Editing a minibinder against a DUF6998 protein

The target was a DUF6998 domain-containing protein from Pandoraea sp. ISTKB, possibly one domain of a longer chain. Its site combined helix and strand surfaces with several loops, and the binder was a 69-residue minibinder. All structures and outcomes here were predicted by computer, and none was measured.

Target sequence: MLIQLPPVVRGIWDAQQALAEHYADTGLMFTLDGRLVGDIAEAVALRHFDLRVPQTRTKGVDALTRSGKSVQVKATGRSNAGPAFTTGTGVADYLLFFQINFEAGTARVVYNGPESPVRALLPENLNGTHVVKLRDIQALASGVASHELLPIG

Starting binder: GREYLDRLRRIVEEGDAPYDELRYALAQLVPRGVPADAELYRLFKRAFDMYADEDNVDFFQDVSDRLFP

Folding the sequences together gives this model.
Amino acid sequence: MLIQLPPVVRGIWDAQQALAEHYADTGLMFTLDGRLVGDIAEAVALRHFDLRVPQTRTKGVDALTRSGKSVQVKATGRSNAGPAFTTGTGVADYLLFFQINFEAGTARVVYNGPESPVRALLPENLNGTHVVKLRDIQALASGVASHELLPIG
Amino acid sequence: GREYLDRLRRIVEEGDAPYDELRYALAQLVPRGVPADAELYRLFKRAFDMYADEDNVDFFQDVSDRLFP
């Protein structure tokens, strides 16, 4: 599933490239990561899926289904990365994982389904951050039954 | 390059620097083309283990691709 983002997302890409070129001598990278990528993904989840914002913020719970099931939203700005999981960040019933392409202005739904099968790929004694391989989460995504998908709103 | 490699080494070995110091040191190594040797790899792996999280992992992976092509 590929979601078109507003033209301003490409504008962010163009601005970042110009900024990095202008300040090339500083060695700073100006990576489009962190809260911006996460906020775009959360906005896409809320706009395009039948989800609501929780009344209180709990670790690992970015959204709720109509039935009250918890949803974690994760994203990467990279074309070849799977989702990152860090110790102590919380657990949800469902995972939405997006690939944000700033240059194309798109969000790709890489994973939509139960979170537990994805977490089963993590080391049992996770200490720090582990990135699930893209091909492994893609394989899991192909096995999600249609009734296990979060509905498009 | 050598001054930022020494700074990265100090950050990793002392373990009390804020993330922004680490981020700056790693970013400065990229354009300087330091040798992709076993020490650089060890220091990068330690930095990742100490500082990477869900918000900054893309930065680490971008740096990794540039340091170890």

At the start, the binder's second helix lay along the target's T26, G27 and D33. A binder loop carrying A52, E54 and D55 met the target's T129, K74, T86 and G34, while the fourth helix faced the target's M29, T76 and R78. Each round edited the best design so far, called the parent, and was compared with it.

Round 1 changed P to F at position 31 and Q to L at position 61, and the design ranked better. In the second helix, proline had touched only the target's G27, whereas phenylalanine also covered D25. In the fourth helix, leucine kept glutamine's contact with the target's R78 and added V131. Both edits plausibly buried more nonpolar surface, though their shares could not be separated. This design became the parent.

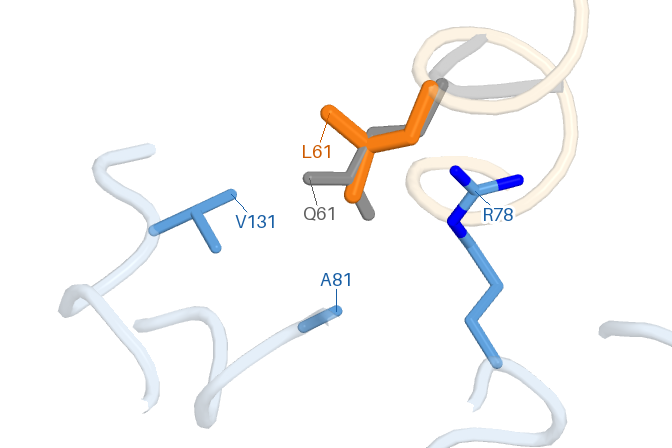
Q to L at position 61 near the target's R78, A81 and V131, with the old side chain gray, the new one orange and target residues blue. These views use one predicted model apiece and draw its polar contacts as dashes; the text follows the consensus of the predictions, so the two can differ.

In round 2, F to R at position 31 ranked worse. Arginine still touched the target's G27, but replaced the packing against D25 with a hydrogen bond to its backbone. A flat ring apparently suited this patch better than a flexible, charged chain.

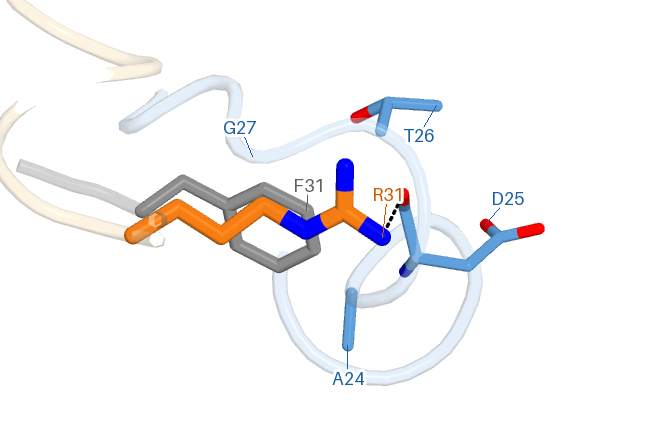
F to R at position 31 beside the target's A24 to G27.

Round 3 combined F to H at position 48 with A to K at position 52, a pair predicted to be very damaging. In the third helix, phenylalanine had grazed the target's T129 and V131, but histidine held no lasting contact. Lysine kept alanine's backbone hydrogen bond to the target's T129 and engaged that residue further. Nearby contacts shifted, with the binder's E54 leaving the target's T89 and the binder's V57 moving from A84 to V131.

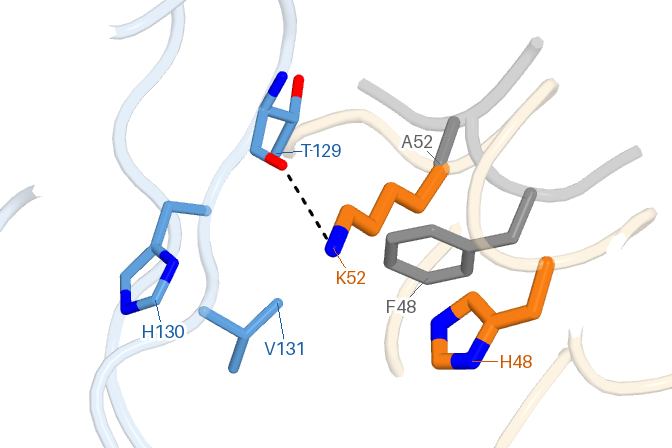
A to K at position 52 and F to H at position 48, with the target's T129, H130 and V131.

Round 4 made A to Q at position 52 alone, and it ranked far worse. Glutamine lay against the target's T129 and bonded to its backbone, but alanine's own backbone bond was gone. Since both longer replacements appeared in poor designs, this loop position probably needed a small residue to sit properly.

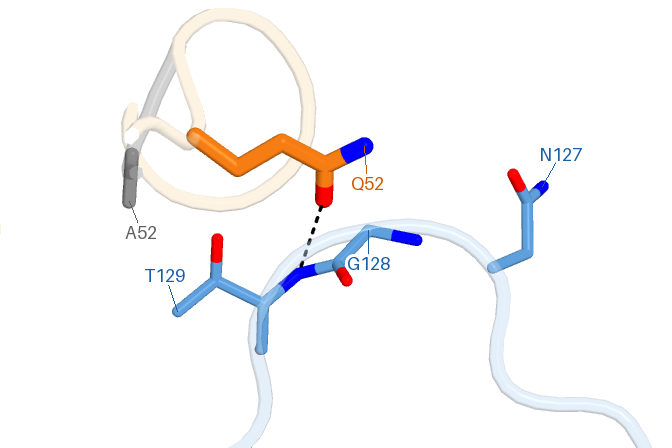
A to Q at position 52 beside the target's N127, G128 and T129.

Y to V at position 24, in round 5, was predicted to be tolerated, ranking about level with the parent. Tyrosine had rested against the target's L28 from the second helix, and valine hardly reached it. That contact seemed to matter little, and the parent stayed.

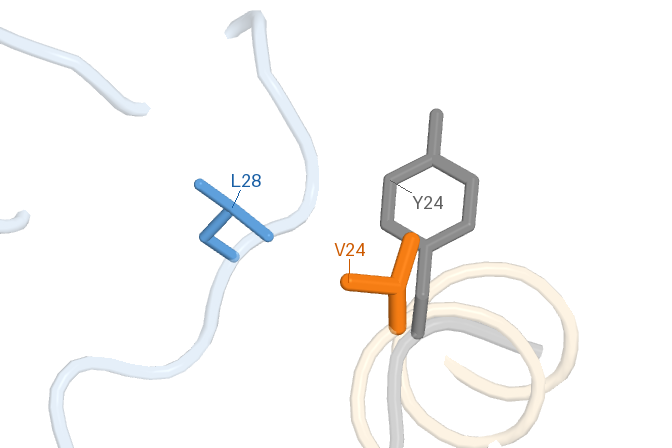
Y to V at position 24 near the target's L28.

Round 6 paired F to L at position 48 with D to W at position 65, and ranked worse. Leucine only brushed the target's T129. Tryptophan gave up the fourth helix's D65 salt bridge to the target's R78 for a glancing contact with N80. The binder's E54 also lost packing and a hydrogen bond at the target's T86, so several losses could have contributed.

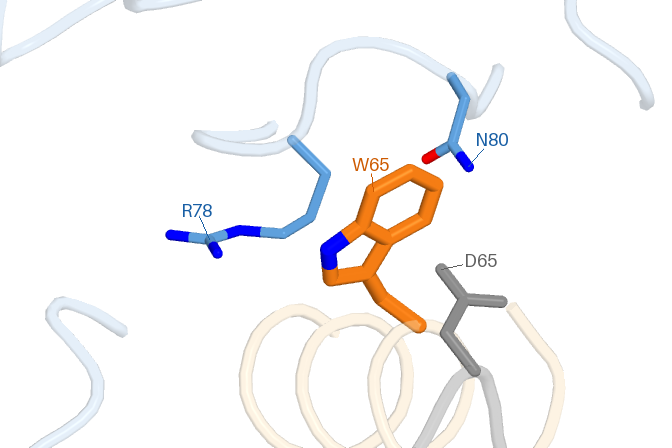
D to W at position 65 with the target's R78 and N80.

In round 7, D to G at position 62 left the ranking essentially unchanged. Aspartate had touched the target's M29 and formed a salt bridge with R78, which glycine scarcely approached. The binder's D65 gained a hydrogen bond to the target's N80, perhaps compensating. The edit was not carried forward.

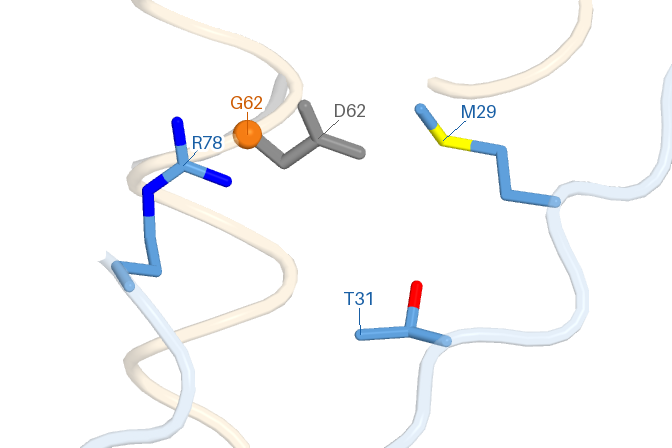
D to G at position 62 with the target's M29, T31 and R78.

Round 8 changed Q to T at position 28 and E to W at position 54, and the result ranked far worse. The binder could no longer be placed reliably, so new contacts were unknown. Glutamine had bonded to the backbone of the target's T26. Glutamate had formed a salt bridge with the target's K74 and hydrogen bonds with T86 and T89. Replacing that polar network with a bulky ring was a likely cause, though not an isolated one.

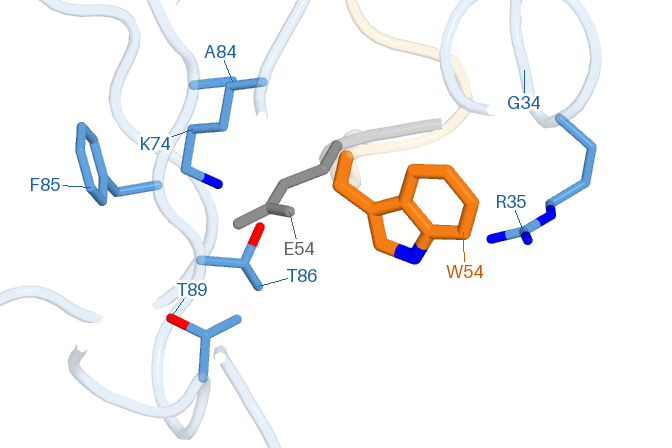
E to W at position 54 amid target residues including K74, A84, T86 and T89.

Round 9, A to Q at position 27, was predicted to be advantageous. Alanine had touched only the target's M29. Glutamine reached from the second helix to L28 as well, and hydrogen-bonded to the M29 backbone. Its length and amide tip seemed well matched to this loop, and the design became the parent.

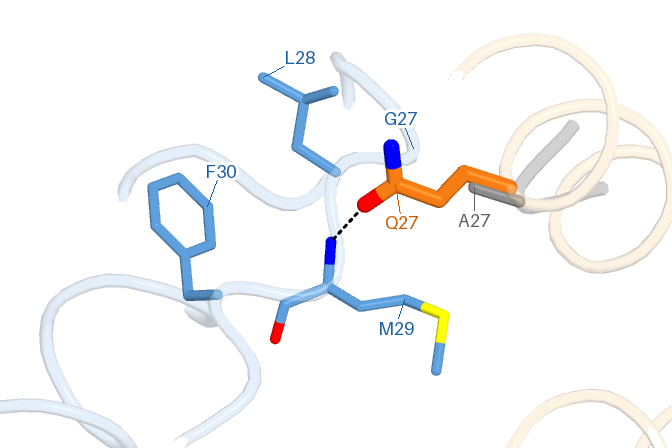
A to Q at position 27 beside the target's G27 to F30.

Round 10 brought Q to R at position 27, E to M at position 54 and D to G at position 58, together predicted to be severely damaging. No trustworthy binding position emerged. Besides glutamine's contacts and glutamate's salt bridge, the edits removed an aspartate in the fourth helix that had bonded to the target's T76 and the G77 backbone. Any of these losses might have mattered.

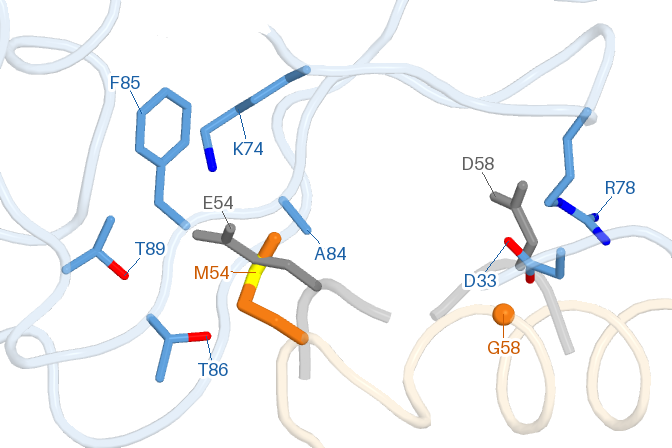
E to M at position 54 and D to G at position 58, with target residues including K74, R78 and T86.

In round 11, D to Y at position 20, F to W at position 48 and R to E at position 66 ranked better. Position 20 made no persistent contact either way, and position 66 lost its contact with the target's M29. Tryptophan, whose ring carries a hydrogen-bond donor that phenylalanine lacks, bonded to the backbone of the target's T129 and settled against V131. It was the most visible explanation, but was never tested alone. All three edits entered the parent.

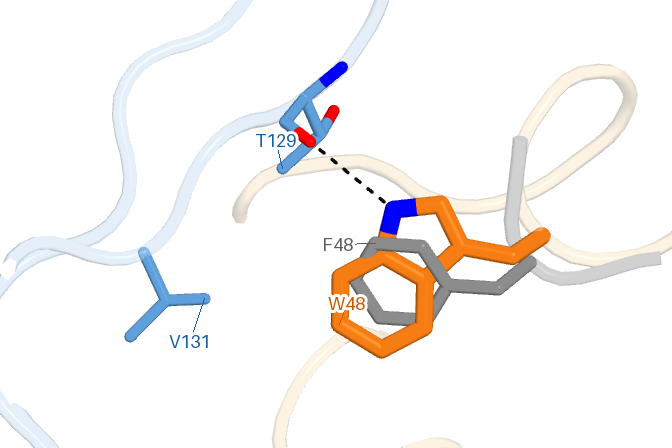
F to W at position 48 with the target's T129 and V131.

Round 12 made Q to E at position 28, N to D at position 56 and D to E at position 62, and ranked worse. Position 28 lost its bond to the target's T26 backbone, consistent with glutamate lacking an amide donor. In the loop, a faint asparagine contact with the target's D33 became a close approach of like charges. Position 62 traded its salt bridge with the target's R78 for contacts with M29 and T31.

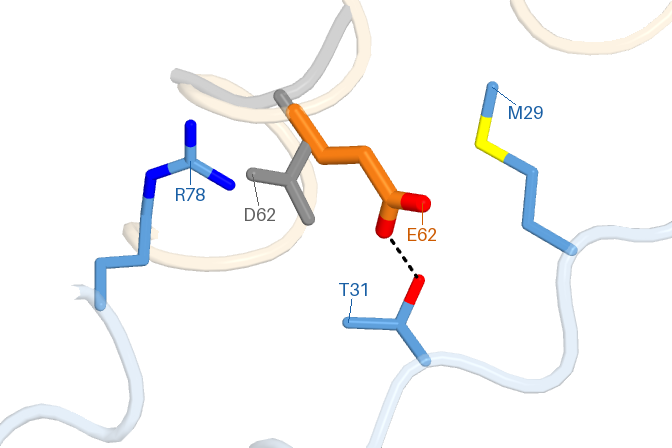
D to E at position 62 with the target's M29, T31 and R78.

Q to Y at position 27 and D to Q at position 55 made up round 13, which ranked far worse. Tyrosine spread over the target's G27 to M29 but lost the backbone hydrogen bond. Position 55 kept its backbone pairing with the target's G34 but lost the salt bridge the parent made with R35. Extra packing apparently could not replace these polar links.

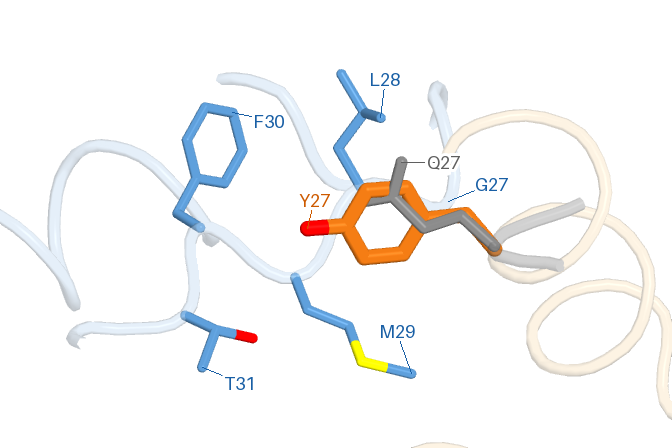
Q to Y at position 27 beside the target's G27 to T31.

Round 14 changed F to H at position 31, W to M at position 48 and L to D at position 61, with a strongly damaging predicted effect. Histidine kept the ring contacts and bonded to the target's D25 backbone, while aspartate added a salt bridge with R78. Methionine, however, lost tryptophan's hold on the target's T129 and V131. That loss, or the added polarity, may have outweighed the new bonds.

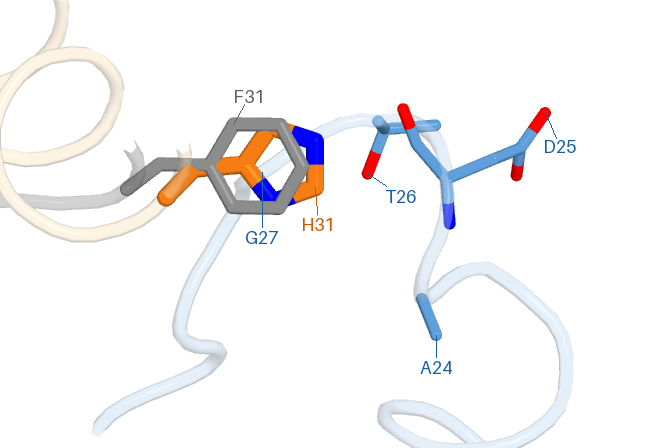
F to H at position 31 beside the target's A24 to G27.

In round 15, L to W at position 61 ranked worse. Leucine had touched the target's R78 in this parent, and tryptophan reached V131 too. The binder's W48 lost its contacts with both T129 and V131, suggesting that the two large rings competed for space.

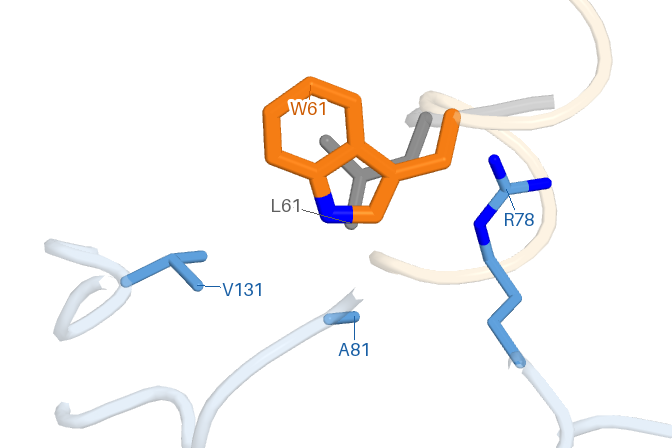
L to W at position 61 with the target's R78, A81 and V131.

Round 16 combined G to D at position 1, Q to R at position 27 and D to E at position 58, and ranked far worse. Position 1 stayed clear of the target. Arginine moved the backbone hydrogen bond from the target's M29 to G27 and let go of L28, while glutamate retained aspartate's contacts. Elsewhere, the binder's R23 lost its salt bridge with the target's D33, and the binder's D55 lost its backbone pairing with G34. Either longer side chain might have shifted the fit.

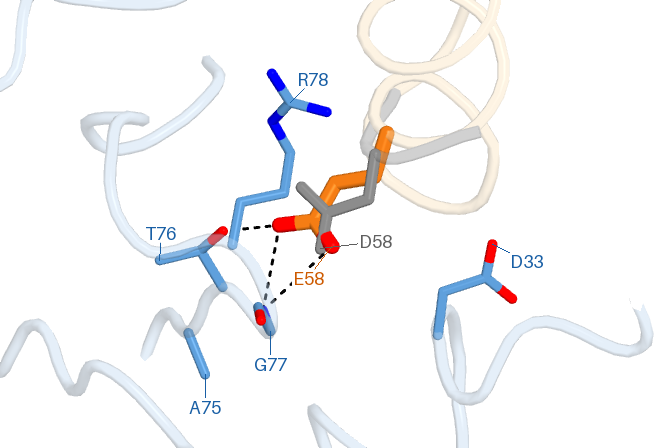
D to E at position 58 with the target's D33 and A75 to R78.

The best design came from round 11. It carried Y20, Q27, F31, W48, L61 and E66, ranked far better than the start, and had a confidently predicted interface.

Final binder: GREYLDRLRRIVEEGDAPYYELRYALQQLVFRGVPADAELYRLFKRAWDMYADEDNVDFFLDVSDELFP

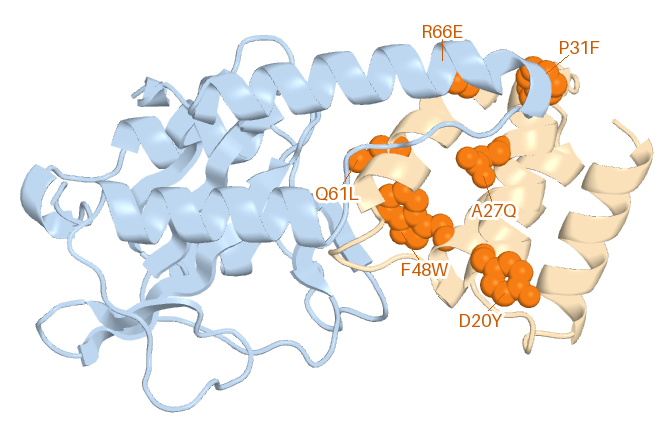
The whole final complex, with the target pale blue, the binder pale orange and side chains that differ from the start as orange spheres.

Against this target, the predictions favored side chains that both packed and bonded to its backbone: the binder's Q27 at L28 and M29, and its W48 at T129 and V131. They also favored phenylalanine at position 31 over the target's D25 and G27, a small residue at 52 and a medium nonpolar one at 61. The best design kept the binder's E54, D55 and D58 facing the target's K74, R35 and T76, along with Q28 at T26 and R23 at D33, although none of these binder residues was edited alone. Binder positions 24 and 62 were more forgiving. The predictions argued against long side chains at 52, arginine at 31 and a second tryptophan crowding the target's V131, and more tentatively against removing the loop's acids or putting negative charge at position 56, beside the target's D33.